Nanobody binding to a Pseudomonas DUF1090 family protein

A threonine at the end of a helix, just before a short loop, is the landmark of this site on a DUF1090 family protein from Pseudomonas. The binder is a 124-residue nanobody (VHH). All structures and binding effects described here are predicted by computation, and none is measured in a laboratory.

Target sequence: MKRTALFFAAAVLASPAFAADDLCTVKMQQLDDNTNAMETLGSPLKEQVEEHKMMAEKARSAGNSEDCATHATKALELLMKTDSQVN

Starting nanobody: EVQLVESGGGLVQPGGSLRLSCAASGRTSGFYRAGWYRQAPGKGRELVAGISSRGDNTGYADSVKGRFTISRDNAKNTLYLQMNSLRPEDTAVYYCAFFRLVLVETSRDNYFYWGQGTLVTVSS

Folding the sequences together gives this model.
Amino acid sequence: MKRTALFFAAAVLASPAFAADDLCTVKMQQLDDNTNAMETLGSPLKEQVEEHKMMAEKARSAGNSEDCATHATKALELLMKTDSQVN
Amino acid sequence: EVQLVESGGGLVQPGGSLRLSCAASGRTSGFYRAGWYRQAPGKGRELVAGISSRGDNTGYADSVKGRFTISRDNAKNTLYLQMNSLRPEDTAVYYCAFFRLVLVETSRDNYFYWGQGTLVTVSS
């Protein structure tokens, strides 16, 4: 699901468990949306990003939303390490 | 809208060289990574080379390492592929692609764009 961060109508976002589930979902979707760009990475950055993406997927499958969010966030940070938007 | 126009393809003998160019025009703000892909007859499209927006992170398919060089000129919104020591297995249609970073759901723009391709034929 693609959503802007400037709204969410969900009144139940107060719980830490819900916050971790939401963040895992958002970060994993961001990784999925950038899959083609990740293919263009050079070493060693490519392997670092792929490792964190794999760890996030494993954590999500195990129900560990906090580890999922941590690794997915790290993968996105690494993906952007050598980039800025081109005007 | 965005337009990507590849050029520089053609017929070349094994061992020869070609330089491909890809000029991007239109709404090009927000692009960051770019790359060259190729598709040989009857094969799937494969990555050939990728480059970061700053040009300091590049990646290459193993089959082209040491022979091909990707570069970009951000002032001209142009991507290049220098292809040296060409082999018959390099014969393919080559496509450039530019990518937008997708961090916000509300973007109406495509996440990446392809050109129409330029044919490279390597044959004696």

Residues are numbered sequentially along each chain, without an antibody numbering scheme. The threonine is target T40, which the starting nanobody meets with R33 in CDR1, L47 in the framework and F99 in CDR3. CDR2 lies against target G42, T82 and D83, while CDR3 also reaches target Q30, D33, N34 and M80. Every substitution is in the binder and is made on the baseline, the best design up to that round.

1. F31L, in CDR1, is predicted to be harmful. The phenylalanine forms a backbone-to-backbone hydrogen bond with target V86, whereas the leucine has no stable partner. Binder L103 picks up contact with target M80, apparently without making up the loss. Since the lost bond involves only backbone, the side chain may act by shaping the loop.

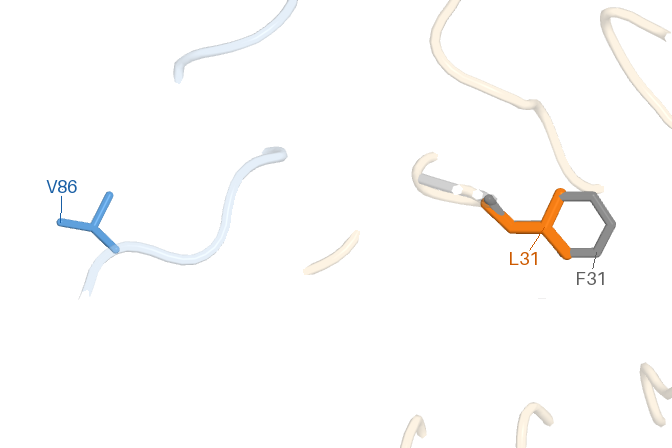
F31L near target V86, with the old side chain in gray, the new one in orange and target residues in blue. Dashes in these pictures mark polar contacts in a single prediction; the text follows the consensus of the predictions, so the two can differ.

2. R100P, in CDR3, is predicted to be tolerated, with no clear gain, so the baseline stays. Arginine and proline both only graze target N34. Binder L101 and L103 gain packing on target L79 and M80, while binder Y32 leaves target A37 and D83 and binder R33 leaves target L41. These shifts may roughly cancel.

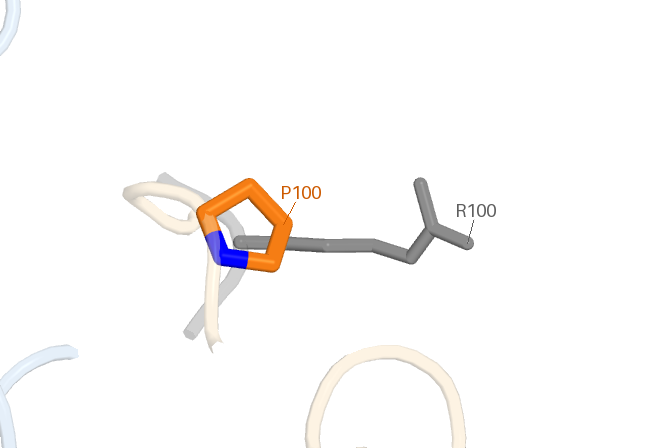
R100P, with no target residue close enough to be drawn.

3. F31L with N57D, in CDR2, scores below the baseline. Position 31 again loses its bond to target V86, and binder L103 again reaches target M80. The aspartate keeps the asparagine's hydrogen bond to the backbone of target G42 but gives up its packing on target T82. F31L is already unfavorable alone, so the effect of N57D is unclear.

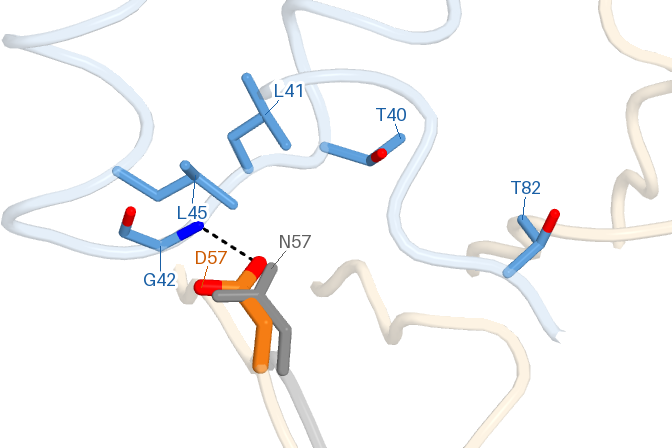
N57D beside target T40, L41, G42, L45 and T82.

4. R54E in CDR2 and E105I in CDR3 are together predicted to be harmless, though no better, and are not kept. Position 54 trades packing on target T82 for a backbone hydrogen bond to it and a hydrogen bond to target S84. Position 105 makes no lasting contact in either form, and binder L101 gains contact with target V86. The pair's neutrality suggests that arginine's positive charge is not essential at 54.

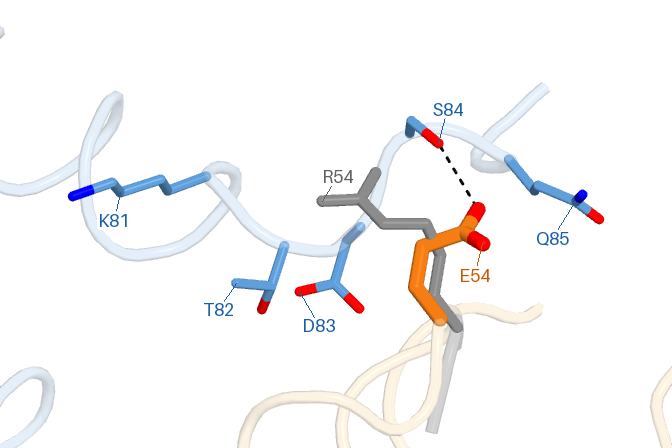
R54E alongside target residues K81 to Q85.

5. With S53A and G59V, both in CDR2, the modelled interface deteriorates. Alanine keeps the backbone bond and packing with target D83 but, lacking a hydroxyl, loses serine's side-chain bonds to D83 and to the backbone of target S84. Valine fills in against target T40, L41 and G42, which glycine only brushes, and binder Y32 gains a hydrogen bond to target N34. The missing hydroxyl is a plausible cause, but the valine could also contribute.

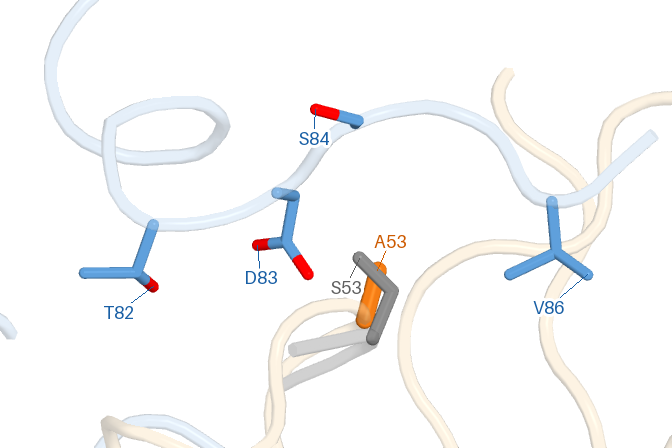
S53A with target T82, D83, S84 and V86.

6. F99E and Y111Q, both in CDR3, are predicted to be severely damaging. The variant cannot be placed reliably on the target, so there are no new contacts to compare. In the baseline, F99 lies against target N36, A37 and T40, while Y111 has no persistent partner. Putting a charge where a nonpolar ring covers the helix is the likelier problem, although the substitutions are not separated.

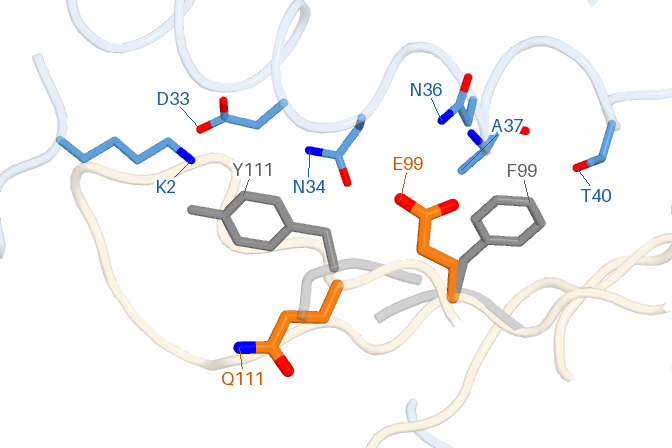
F99E and Y111Q laid onto the earlier design's pose, with target residues including N36, A37 and T40.

7. F31L combined with A34M, also in CDR1, is predicted to be advantageous, and both enter the baseline. L31 now rests on target D83 in place of the backbone bond to target V86. Binder L101 and L103 gain packing on target L79 and M80, binder Y32 loses its packing on target A37 and D83, and binder R33 loses its salt bridge to D83. Because F31L alone is unfavorable, A34M appears to make the difference, by itself or through the pairing. The contacts do not show how: methionine, like alanine, hardly reaches target T40.

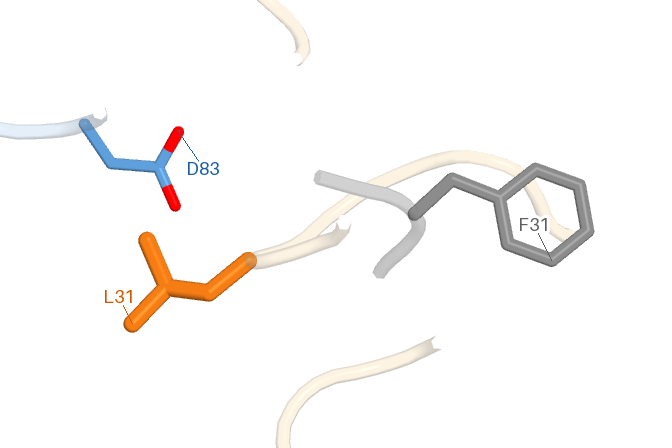
F31L next to target D83, with the old binder laid onto the new pose.

8. F112D, in CDR3, raises predicted affinity and is carried forward. The phenylalanine only skims target N36, whereas the aspartate hydrogen-bonds to it. A carboxylate is a good acceptor for an asparagine's amide, so this part of the helix seems better served by a polar partner than by a loosely placed ring.

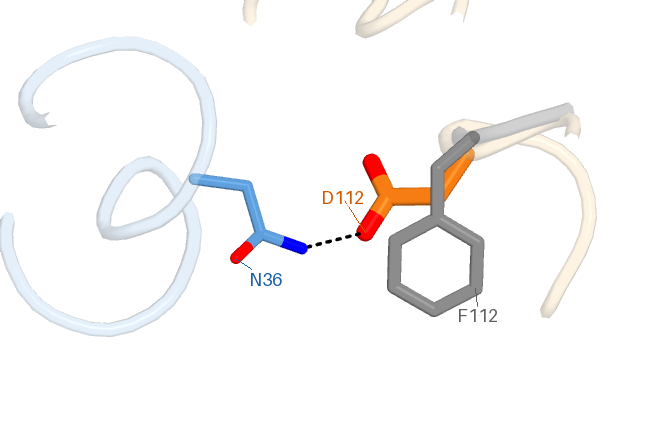
F112D facing target N36.

9. Predicted affinity falls with F99L. Leucine still covers target N36 and A37 but no longer reaches target T40. Packing also disappears between binder Y37, in the framework, and target E39, and between binder V102 and target N34. Being hydrophobic is evidently not enough here, and the ring's size and flat shape probably help seat neighboring residues.

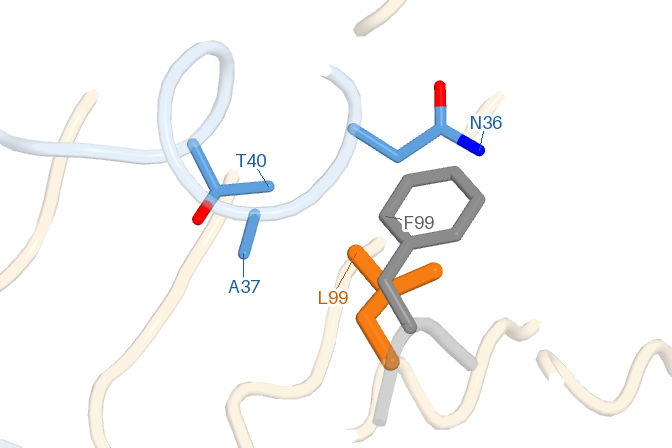
F99L against target N36, A37 and T40.

10. The CDR1 pair L31I and R33S scores below the baseline. Isoleucine loses the leucine's contact with target D83. The long arginine packs against target A37, T40 and L41 and hydrogen-bonds to target T82 and to both the backbone and side chain of T40. Serine retains only a bond to T40. The shortening at 33 is the more obvious loss, though L31I may share the cost.

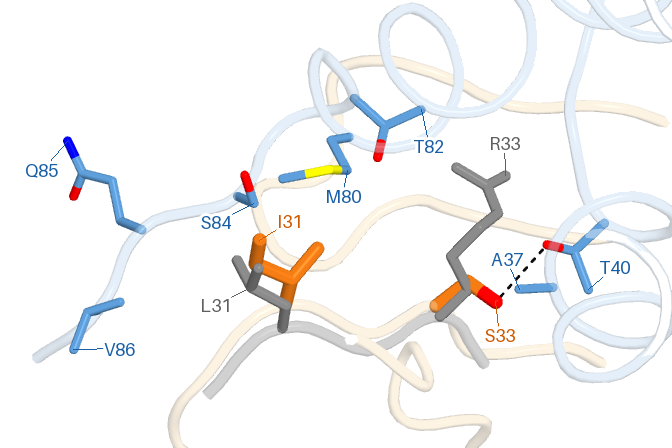
R33S and L31I with target residues including A37, T40, T82 and S84.

11. F99W is predicted to be very harmful. Tryptophan keeps contact with target N36 and T40 but loses target A37. As with leucine, binder Y37 comes off target E39 and binder V102 loses its packing on target N34. Both a smaller and a larger side chain do worse, which suggests a space closely matched to phenylalanine.

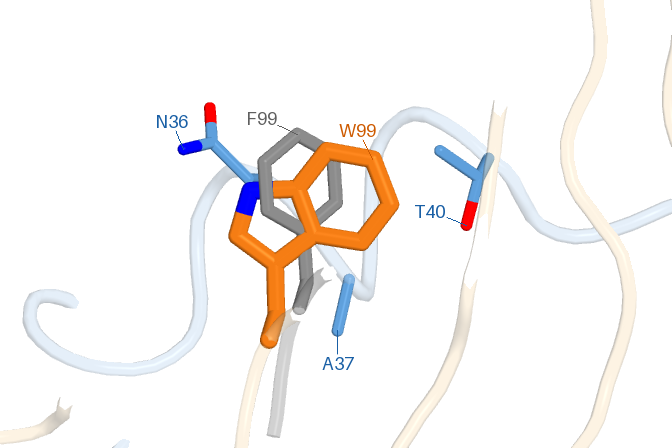
F99W against target N36, A37 and T40.

12. The modelled interface improves with L103T and V104Y in CDR3, and both join the baseline. Threonine preserves the leucine's contact with target M80. Where valine scarcely meets target Q30, tyrosine lies against it and hydrogen-bonds to target D33. Binder V102 also gains a backbone bond to Q30. A ring tipped with a hydroxyl suits this polar helix face and may explain the gain, but neither substitution is tested alone.

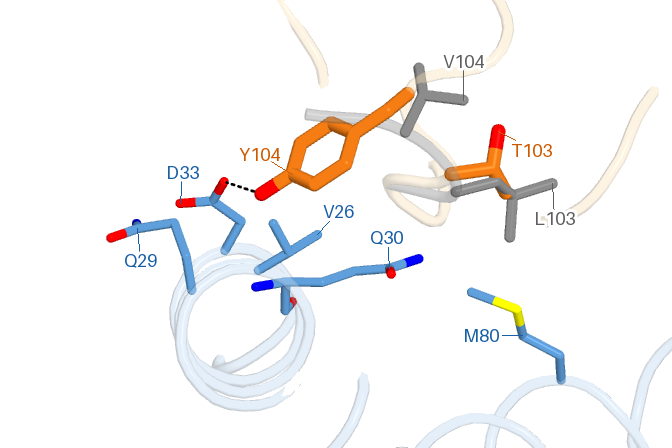
V104Y and L103T with target V26, Q29, Q30, D33 and M80.

13. S53R together with F99W scores far below the baseline. Serine's hydrogen bond to target D83 disappears, and the arginine makes only glancing contact there despite its complementary charge. Tryptophan again misses target A37, and binder Y37 loses its hydrogen bond and packing with target E39. Given round 11, F99W could account for the whole drop, leaving the cost of S53R uncertain.

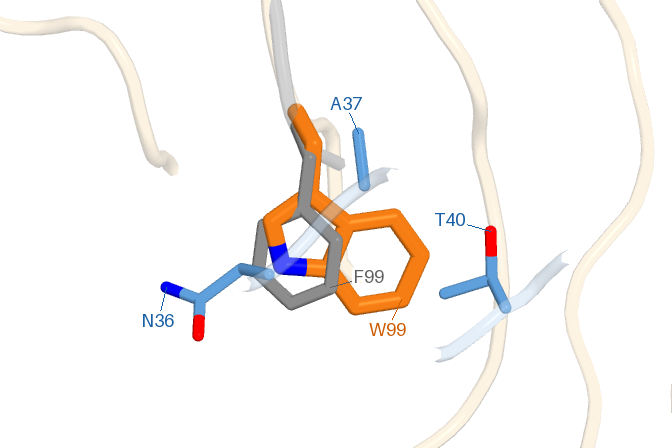
F99W in the round 13 variant, with target N36, A37 and T40.

14. L31Y and Y32L, in CDR1, make predicted affinity fall sharply. Y31 spreads over target D83, S84 and Q85, where leucine only grazes D83, and position 32 stays marginal in both forms. Binder R33 regains its salt bridge to D83, binder S53 packs against D83, and binder R54 moves from D83 to a hydrogen bond with S84. Meanwhile, binder Y104 loses both target Q30 and D33. The added contact near the target's C-terminus may come at the expense of CDR3's hold on the helix.

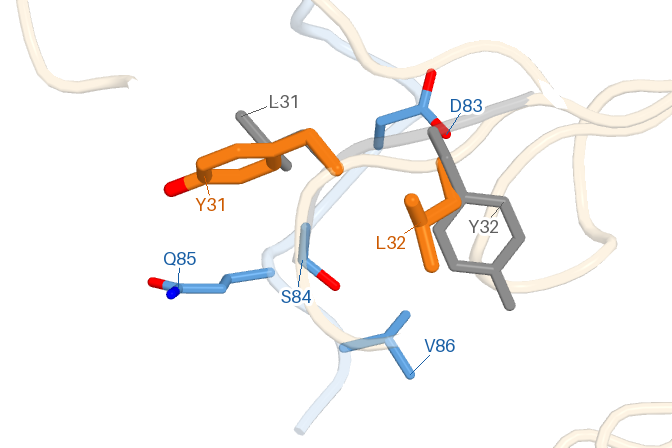
L31Y and Y32L near target D83, S84, Q85 and V86.

15. G59S is predicted to be tolerated, scoring level with the baseline, and is not adopted. Serine adds a hydrogen bond to the backbone of target T40, which glycine only approaches. Binder R33 loses its packing on T40, however, and binder R54 its packing on target D83. The new bond may simply offset these losses.

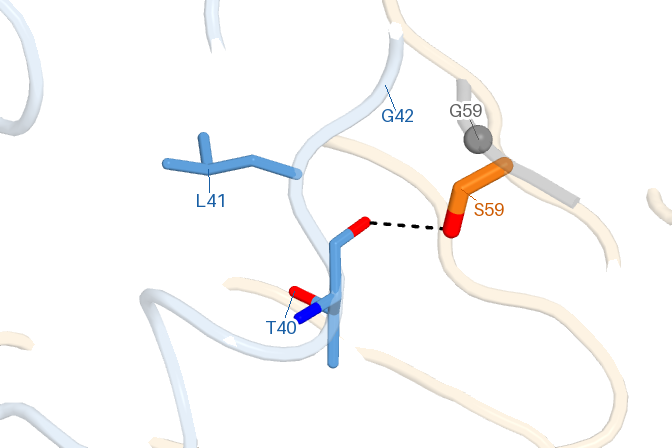
G59S beside target T40, L41 and G42.

16. With L101Q, in CDR3, the modelled interface deteriorates greatly. Leucine nestles against target L79 and M80. Glutamine still touches M80 but replaces the packing on L79 with a hydrogen bond to its backbone. Binder Y104 loses its bond to target D33, and binder R54 leaves target D83. A polar amide is probably a poor match for this hydrophobic patch, even when it finds a bonding partner.

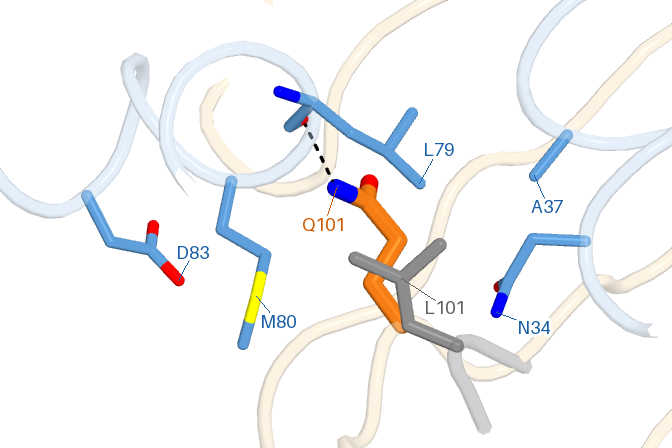
L101Q with target N34, A37, L79, M80 and D83.

17. N57Y is predicted to be damaging. Tyrosine keeps the packing on target T82 but loses the hydrogen bond to the backbone of target G42. Both asparagine and the aspartate of round 3 make that bond, so a short polar side chain seems to have the reach this loop requires.

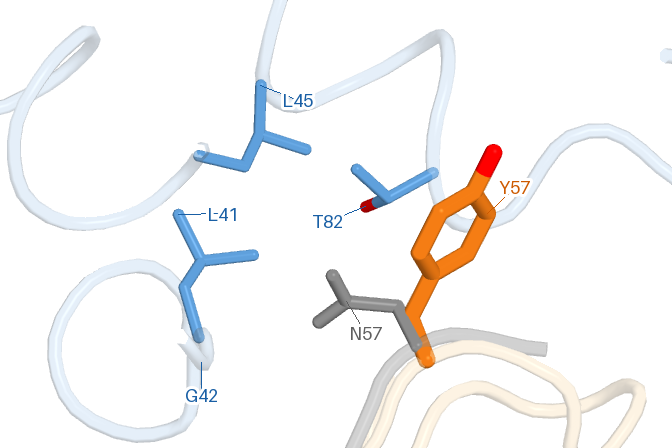
N57Y near target L41, G42, L45 and T82.

18. Predicted affinity drops steeply when L31I is paired with L101I. I31 packs more closely on target D83 than leucine does, while I101 keeps target L79 but loses target M80. Binder R33 gains packing and a salt bridge with D83, and binder S53 bonds to the backbone of target S84. Binder R54 leaves D83, and binder Y104 leaves target Q30 and D33. Isoleucine branches closer to the backbone than leucine and may fit poorly at 101, but L31I could also be responsible.

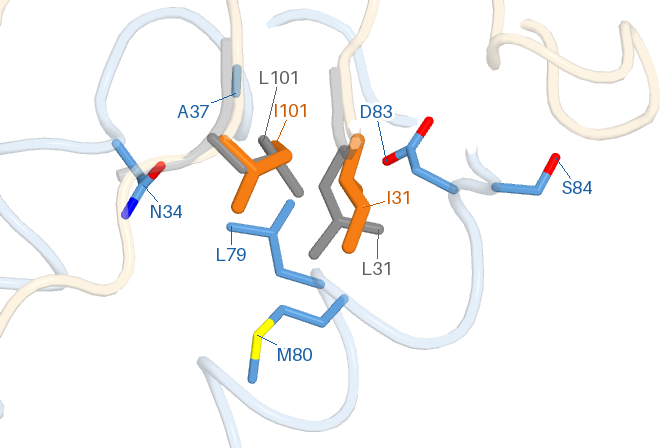
L101I and L31I with target residues including L79, M80 and D83.

19. F99W with L101P scores far below the baseline. Tryptophan once more loses target A37, and proline abandons target L79 and M80, only brushing target D83. The binder shifts on the target: its R33 forms the salt bridge to D83 and its S53 bonds to the backbone of target T82. Packing is lost between binder R33 and target T40 and between binder R54 and D83, as is binder V102's backbone bond to target Q30. Proline may distort CDR3, although F99W is already very unfavorable alone.

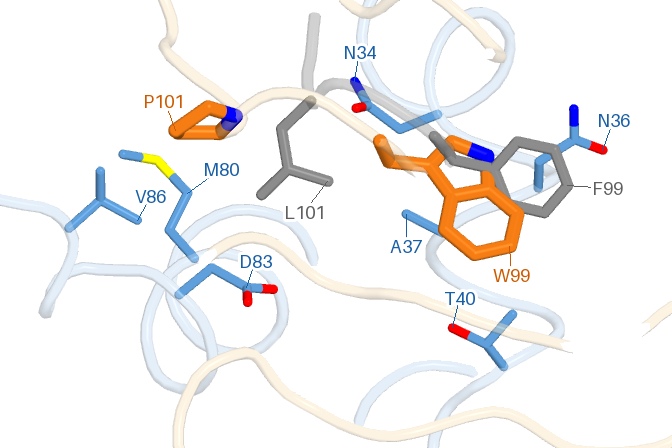
F99W and L101P with target residues including N36, A37, T40, M80 and D83.

The best design overall is the baseline from round 12, carrying F31L, A34M, L103T, V104Y and F112D. It scores far above the starting nanobody, and its interface is predicted with confidence.

Final nanobody: EVQLVESGGGLVQPGGSLRLSCAASGRTSGLYRMGWYRQAPGKGRELVAGISSRGDNTGYADSVKGRFTISRDNAKNTLYLQMNSLRPEDTAVYYCAFFRLVTYETSRDNYDYWGQGTLVTVSS

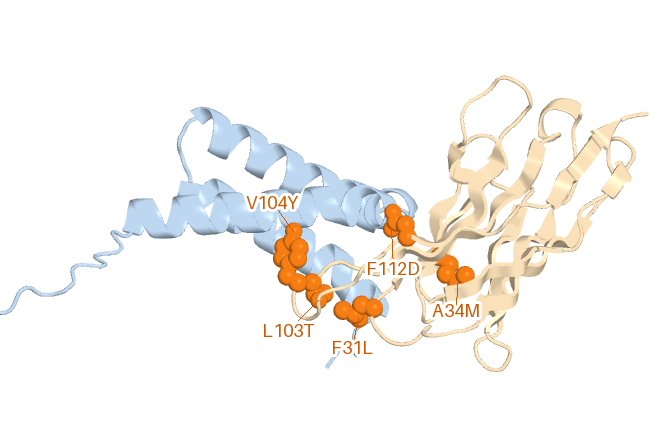
The whole final complex, with the target in pale blue, the binder in pale orange and side chains that differ from the start as orange spheres.

The predictions favor a binder that holds two nonpolar patches with closely fitting side chains: phenylalanine at binder position 99 over target N36, A37 and T40, and leucine at 101 against target L79 and M80. Around these they favor well-placed polar groups, namely aspartate at binder 112 for target N36 and asparagine at 57 for the backbone of target G42. With less certainty, since their substitutions come in pairs, they favor arginine at 33 along target T40, serine at 53 for target D83, and tyrosine at 104, alongside threonine at 103, for target Q30 and D33. Binder Y37 and L47 on target E39, and binder V102 on target Q30, D33 and N34, complete the modelled interface but are not varied. Leucine at 31 is favored only in the company of methionine at 34.

The predictions argue against a smaller or larger side chain at 99, and probably a charged one, as well as a polar residue at 101 or a bulky ring at 57. They also give no reason to pursue extra contacts with target D83 to V86 at the cost of CDR3's packing. The salt bridge from binder R33 to target D83 is absent from the best design and returns in several of the poorest.